The binding site on this AA1-like domain-containing protein from Amniculicola lignicola CBS 123094 poses a mixed chemical problem. Aromatic side chains lie among polar groups, acidic residues and accessible backbone, so a binder has to cover greasy surface while finding partners for the polar atoms it buries. The binder here was a 124-residue nanobody.

Target sequence (possibly one domain of the protein): MKSFITAALIATALAAPANLEKRRSGTVTVFNNANYGGGSASFTIDLASDNKCRTLPAGIAGQVSSVRLLPTNSYVYCQLSATTNCDTSQGSTWFFSVDVPNLASSDYAFDNRAQSIWCSDNGA

Starting nanobody: QVQLVESGGGSVQAGGSLRLSCAASGSISSDYLMAWFRQAPGKGREGVAVIDKRTFTADAVKGRFTISQDNAKNTLYLQMNSLKPEDTAMYYCAALRRGTPFGPKPSDSSFDYWGQGTQVTVSS

Backbone model:
């Protein structure tokens, strides 16, 4: 019975939405040391975008040891790749929806290998 | 709920090819993420490949196995080329309901639906 206006979606200051699904987002941060330490780079995950691949900045490419996802434990998932364009021919991680405290662990075996990251959702 | 039935297994000489199929009783692209697992005698079950907007393929089979999905037929496939004796295993189709977070590796993720398996035997 509630109006679309509730659209609450927007109640907090928003104009008419261009596309509600474009507002679903998250943040991924890659770190050059394990346990979320050292230098970092953050990316906003735009679930509505056609291009979900991000080339890692030169200052951290090939030096990633941990990853943090926000929101955690969600349908958002990421994959790291050893190429700059998210092509997996030179290796990649499994898909993950959790923080990765140490890419060197046997769960990943991908420490200091990431050159790009791809994130999306497996939404319900 | 989804029911999964694998087919296409058999015996083949090393270097040969097989194509596995997994027929699903419901729409697989809208509700589930699909994967192939395998279990060799005396070993744990391991992830072989997963398909969604991108794929993950285990290092042991990368470049030789290709996962694909025909949504119109609700069927998952595994094309297996250049087969080796170490590929001998029971192969299982599995499904993870969308909205379920991925764990650190395939075996840590909540794949709740499994087929009965199809045997692949590769002789040297």
């Amino acid at each position: 019975m509630k109006s679309f206006i509730t659209a609450a979606l927007i109640a907090t200051a928003l104009a008419a939405p261009a596309n509600l699904e474009k507002r679903r987002s998250g943040t991924v941060t890659v770190f050059n040391n394990a346990n979320y330490g050292g230098g970092s780079a953050s990316f906003t995950i735009d679930l509505a975008s056609d291009n979900k691949c991000r080339t890692l900045p030169a200052g951290i490419a090939g030096q990633v040891s941990s990853v943090r996802l926000l929101p955690t434990n969600s349908y958002v998932y990421c994959q790291l790749s050893a190429t700059t364009n998210c092509d997996t021919s030179q290796g990649s991680t499994w898909f993950f929806s959790v923080d990765v405290p140490n890419l060197a662990s046997s769960d990943y075996a991908f420490d200091n290998r990431a050159q790009s990251i791809w994130c999306s959702d497996n939404g319900a | 709920q989804v029911q999964l039935v694998e087919s296409g297994g058999g015996s083949v000489q090393a270097g040969g090819s097989l194509r596995l199929s997994c027929a699903a009783s419901g729409s697989i692209s809208s509700d589930y993420l699909m994967a192939w697992f395998r279990q060799a005698p005396g070993k744990g079950r391991e992830g072989v490949a997963v398909i969604d907007k991108r794929t993950f393929t285990a290092d042991a089979v990368k470049g030789r196995f290709t996962i694909s999905q025909d949504n119109a037929k609700n069927t998952l496939y595994l094309q297996m080329n250049s087969l080796k004796p170490e590929d001998t295993a029971m192969y299982y189709c599995a499904a993870l309901r969308r909205g379920t977070p991925f764990g650190p590796k395939p075996s840590d993720s909540s794949f709740d639906y499994w087929g009965q398996g199809t045997q692949v035997t590769v002789s040297s």

Nothing was measured: the structures were predicted, and each effect came from comparing computed interfaces. Residues are numbered sequentially along each chain, without an antibody numbering scheme. Mutations always refer to the binder, and each candidate was built on and compared with the baseline, the best design up to that point.

In the starting model, the binder's CDR2 lay against target Y77, Q79, W94, F95 and W118, while CDR3 reached target W94 through S97, D107, Y108 and the C-terminal tail.

## Candidate 1: V50Y+R54V+G99Y

V50Y+R54V+G99Y was predicted to be very harmful. In CDR2, V50 had rested against target W94 and F95, while R54 hydrogen-bonded to target Q79 and the C86 backbone and lay along C86, F95 and W118. G99 in CDR3 had bonded through its backbone to target N122. The mutant could not be placed reliably. Valine lacks arginine's reach and polar tip, and either tyrosine may have crowded the site.

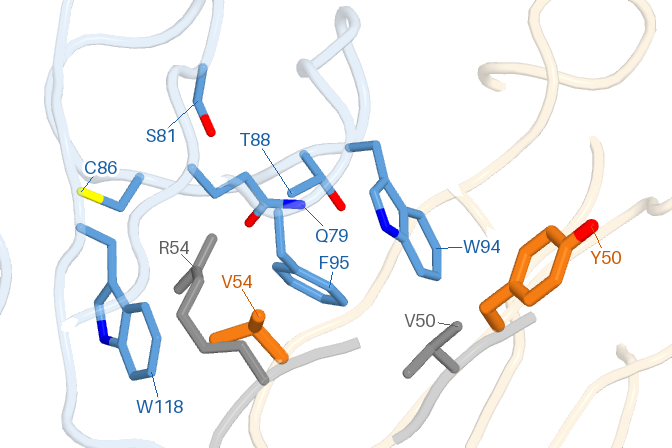
R54V and V50Y near target Q79, C86, W94, F95 and W118, with old side chains gray, new ones orange and target residues blue. In every panel, a dashed line is a polar contact in that particular model; the text counts only contacts that most of the models share.

## Candidate 2: F56Y+P106I+S109K

Predicted affinity was lower with F56Y+P106I+S109K. Y56 in CDR2 kept the phenylalanine's contacts with target T93 and W94, and I106 in CDR3 still met W94. K109 had no lasting partner, where serine had grazed W94. Elsewhere, binder K53 lost its salt bridge and hydrogen bond to target D121. The largely preserved contacts at the mutated positions left the decline unexplained.

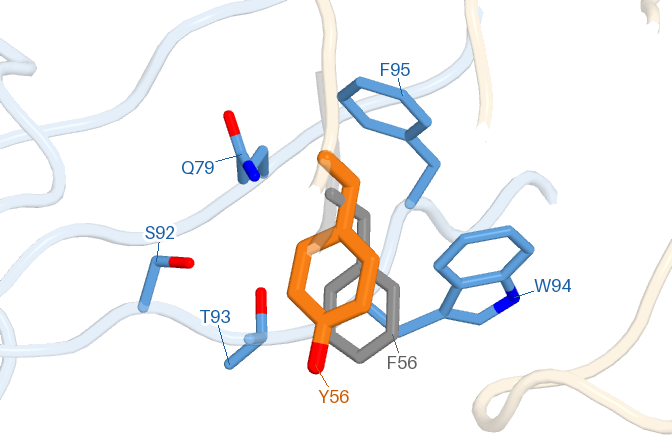
F56Y beside target T93, W94 and F95.

## Candidate 3: K105L+S109L

K105L+S109L left predicted binding essentially unchanged. Position 105 in CDR3 traded a salt bridge with target D107 for nonpolar contact with W94, and L109 made no consistent contact. Binder K53 again lost its links to target D121. These salt bridges therefore seemed dispensable, or at least replaceable by other contacts.

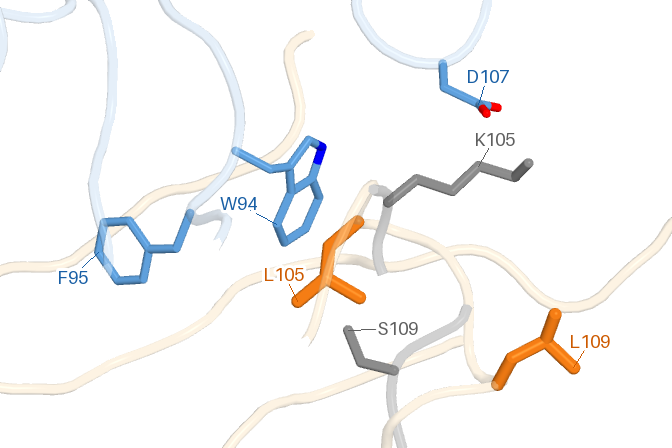
K105L and S109L with target W94, F95 and D107.

## Candidate 4: V50I+R54T+F102P

V50I+R54T+F102P was expected to hurt. I50 kept valine's contacts, and T54 still reached target Q79 and W118 but lost C86 and F95. In CDR3, F102 had nestled among target Y77, W94, F95, F96 and N122. Of these, proline retained only Y77, and it also lost the backbone-to-backbone bond with target S97, consistent with its lack of an amide hydrogen. Either shortened side chain could have contributed.

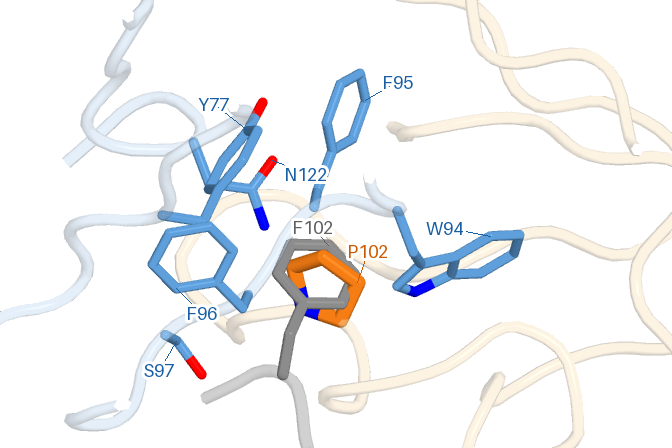
F102P among target Y77, W94, F95, F96, S97 and N122.

## Candidate 5: R54I+F102W+G103D

Predicted binding was sharply reduced by R54I+F102W+G103D, and no trustworthy complex emerged. Isoleucine could not supply the hydrogen bonds of R54, and tryptophan may have been too large for the space around F102. G103, whose backbone had bonded to target W94, became a less flexible, charged residue. The three effects could not be separated.

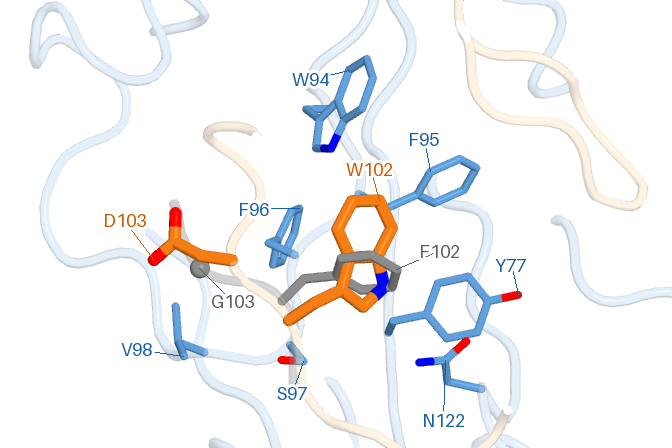
F102W and G103D near target Y77, W94, F95, F96 and S97.

## Candidate 6: R54S+L96T

R54S+L96T was predicted to impair binding severely. The model gave no dependable arrangement of the two chains. L96 in CDR3 had only brushed target N122, so the loss of the well-connected R54 was the likelier cause: serine is polar but probably too short to span target Q79, C86 and W118. An effect of L96T on loop shape remained possible.

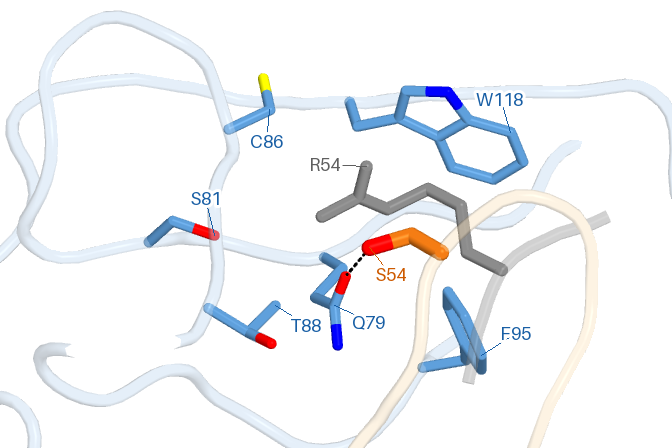
R54S with target Q79, C86, F95 and W118.

## Candidate 7: K105A+F111Y

K105A+F111Y was predicted to be harmless, with no clear gain. A105 stayed against target D107 without the salt bridge, while Y111, late in CDR3, lost the contact that phenylalanine had made with target W94. Binder P104 picked up target F96. As with leucine, the result suggested that position 105 did not need a positive charge.

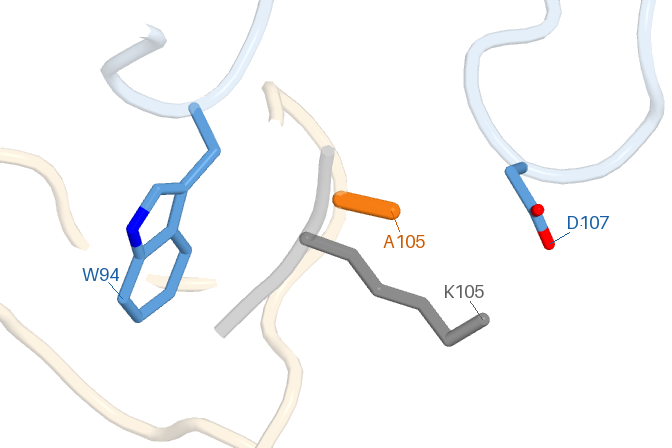
K105A beside target W94 and D107.

## Candidate 8: T100S+P101R+P106S

The CDR3 mutations T100S+P101R+P106S lowered predicted affinity. S100 preserved the backbone bond to target N122. R101 left proline's partners, target N73 and S74, to touch V98 and hydrogen-bond to the S97 backbone. S106 slipped off target W94, as did binder F102. Removing two prolines together may have loosened the loop, although no single mutation could be blamed.

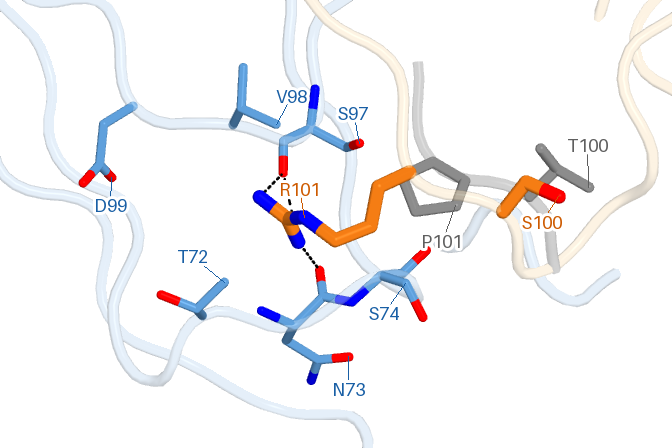
P101R and T100S near target N73, S74, S97 and V98.

## Candidate 9: F102Y+P106K

F102Y+P106K was predicted to be harmful. Y102 maintained the backbone bonds to target S97 but lost the ring contacts with Y77, W94, F95, F96 and N122. K106 only skimmed target W94, which proline had pressed against. The added hydroxyl may have been hard to accommodate among the target's aromatic rings, though the lysine could also have mattered.

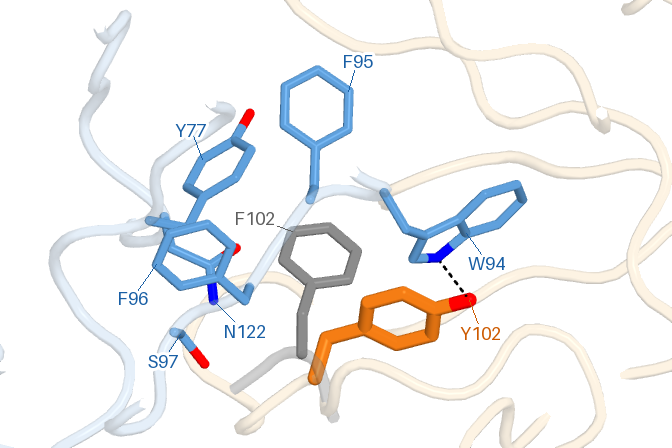
F102Y with target Y77, W94, F95, F96, S97 and N122.

## Candidate 10: R54V+G99H

With R54V+G99H, predicted affinity was far lower, and the binder's position became uncertain. Valine again removed the arginine's bonds to target Q79 and C86. Histidine added bulk where G99 had brought the binder's backbone close to target N122. Both substitutions tried at position 99 came with R54V, so the need for glycine itself was not established.

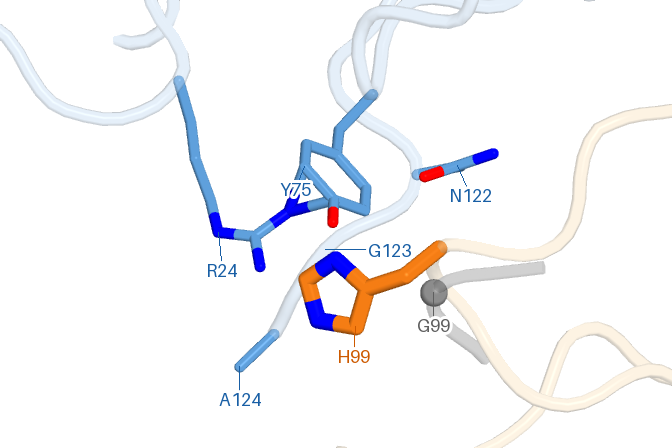
G99H near target N122, G123 and A124.

## Candidate 11: R98M+F111W

R98M+F111W was expected to hurt badly. R98 in CDR3 had lain along target N122, G123 and A124, and F111 against target W94, but the mutant yielded no credible bound structure. Methionine removed a positive charge near the target's C-terminus, and tryptophan may have crowded the loop. Since a candidate carrying F111Y had been tolerated, losing the F111 contact alone seemed an unlikely explanation.

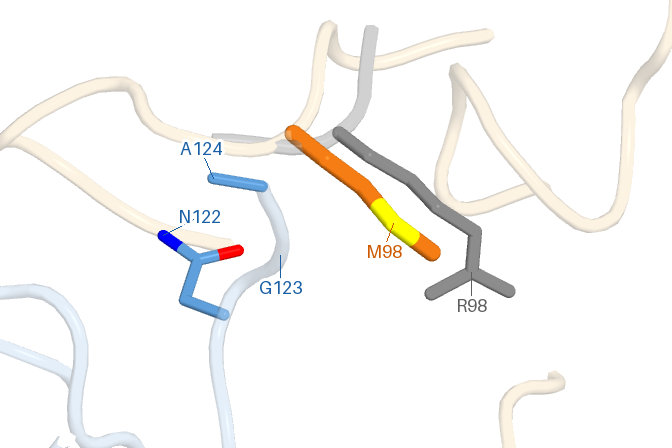
R98M beside target N122, G123 and A124.

## Candidate 12: F56A+S107K

Predicted binding was improved by F56A+S107K, which became the new baseline. Where F56 had touched target T93 and W94, A56 met W94 and F95, and nearby binder A58 also reached W94. The smaller side chain may have let CDR2 settle closer. Position 107 in CDR3 had no stable partner as either serine or lysine, though a longer-range charge effect was possible. The gain came despite binder K53 losing its salt bridge to target D121.

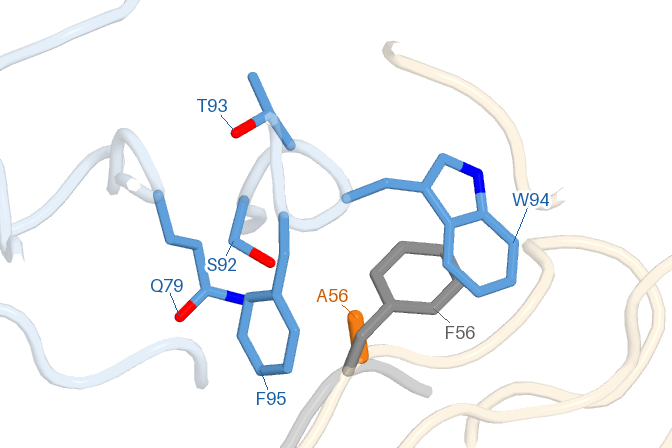
F56A near target T93, W94 and F95.

## Candidate 13: T57Y+K105A+P106S

T57Y+K105A+P106S was predicted to be very helpful, and all three mutations joined the baseline. Y57 in CDR2 only grazed target W94, as threonine had, and S106 kept proline's contact with W94. Position 105 moved from touching target D107 to a backbone-to-backbone bond with F95. Binder F102 added a similar bond with target V98, and the inherited K107 now formed a salt bridge with target D107.

CDR3 appeared to have settled into more extensive backbone pairing. K105A and P106S had each appeared in earlier candidates that brought no gain, so the benefit probably depended on the combination or on the new baseline.

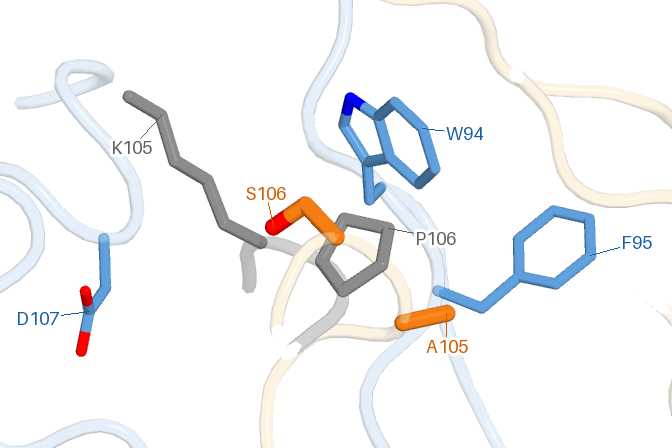
K105A and P106S with target W94, F95 and D107, the old binder laid onto the new pose.

## Candidate 14: I51V+Y57I+F102Q

Predicted affinity fell steeply with I51V+Y57I+F102Q. In CDR2, V51 gave up a marginal contact with target F95, and I57 remained at the fringe of W94. Q102 retained the backbone bonds to target S97 and V98 but lost the side-chain contacts with Y77, F95, F96 and S97. This was the largest visible change, suggesting that backbone pairing could not make up for the missing phenyl ring.

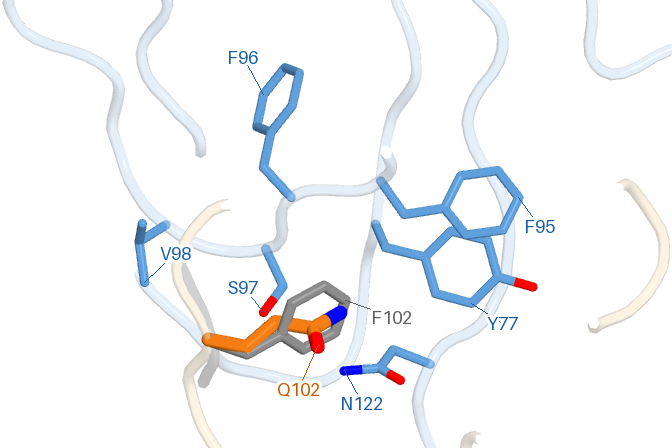
F102Q among target Y77, F95, F96, S97 and V98.

## Candidate 15: R54V+A56F+F102L

R54V+A56F+F102L was predicted to impair binding greatly, leaving no convincing model of the complex. It removed the arginine that bonded to target Q79 and C86, restored bulk beside target W94, and replaced the ring lying against target Y77, F95 and F96. Leucine is hydrophobic but lacks a flat aromatic face. Its own cost was unclear, because every candidate with R54V had fared this poorly.

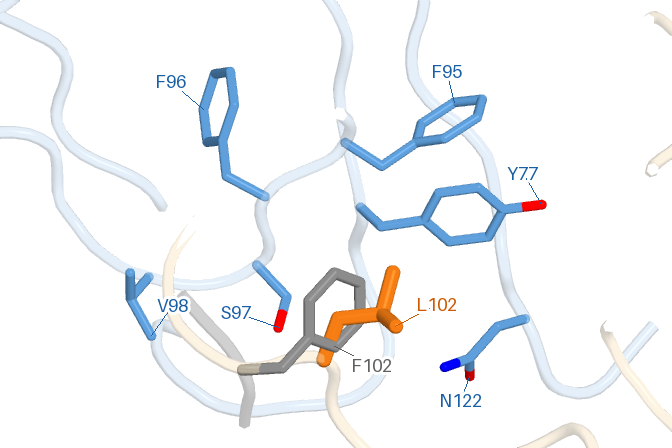
F102L near target Y77, F95, F96, S97 and V98.

## Candidate 16: R54L+R98T

R54L+R98T strongly reduced predicted binding. L54 still touched target F95 and W118 but lost the hydrogen bonds to Q79 and C86, suggesting that nonpolar contact covered only part of arginine's role. T98 exchanged a hydrogen bond to the target D121 backbone for contacts with Y77 and N122. Backbone pairing also frayed, between binder G99 and target N122 and between binder F102 and target V98.

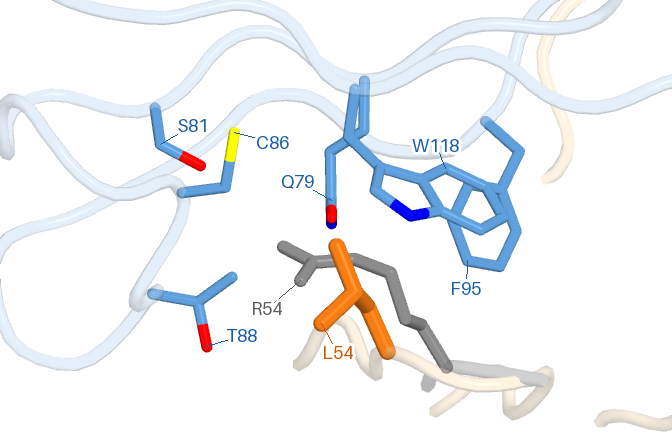
R54L with target Q79, C86, F95 and W118.

## What this target wants from a binder

The best design was candidate 13, carrying F56A+T57Y+K105A+P106S+S107K. Its interface was modelled with confidence, and its predicted binding was much improved over the start.

Final nanobody: QVQLVESGGGSVQAGGSLRLSCAASGSISSDYLMAWFRQAPGKGREGVAVIDKRTAYADAVKGRFTISQDNAKNTLYLQMNSLKPEDTAMYYCAALRRGTPFGPASKDSSFDYWGQGTQVTVSS

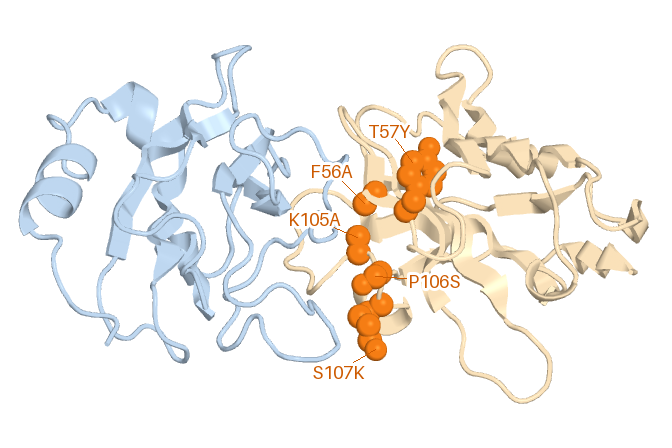
The whole final complex, with the target pale blue, the binder pale orange and side chains that differ from the start as orange spheres.

The predictions favored two binder anchors. Arginine at 54 offered a long side chain against target F95 and W118, with a polar tip for Q79 and the C86 backbone. Phenylalanine at 102 set a nonpolar ring among target Y77, F95 and F96. Every candidate that replaced either fared worse, although always with other mutations present. More tentatively, the predictions favored keeping binder R98 and G99 beside target D121 and N122.

Around these anchors, they favored a CDR3 whose backbone paired with target F95, S97, V98 and N122. The preferred combination had small residues at binder 56, 105 and 106, near target W94 and F95, and lysine at binder 107 facing target D107. Binder Y57 came with that combination but had no evident contact role, and the starting salt bridges from binder K53 and K105 appeared expendable.

The predictions argued against shortening binder R54, giving position 102 a polar, larger or non-aromatic side chain, and counting on preserved backbone bonds to compensate for lost aromatic contact.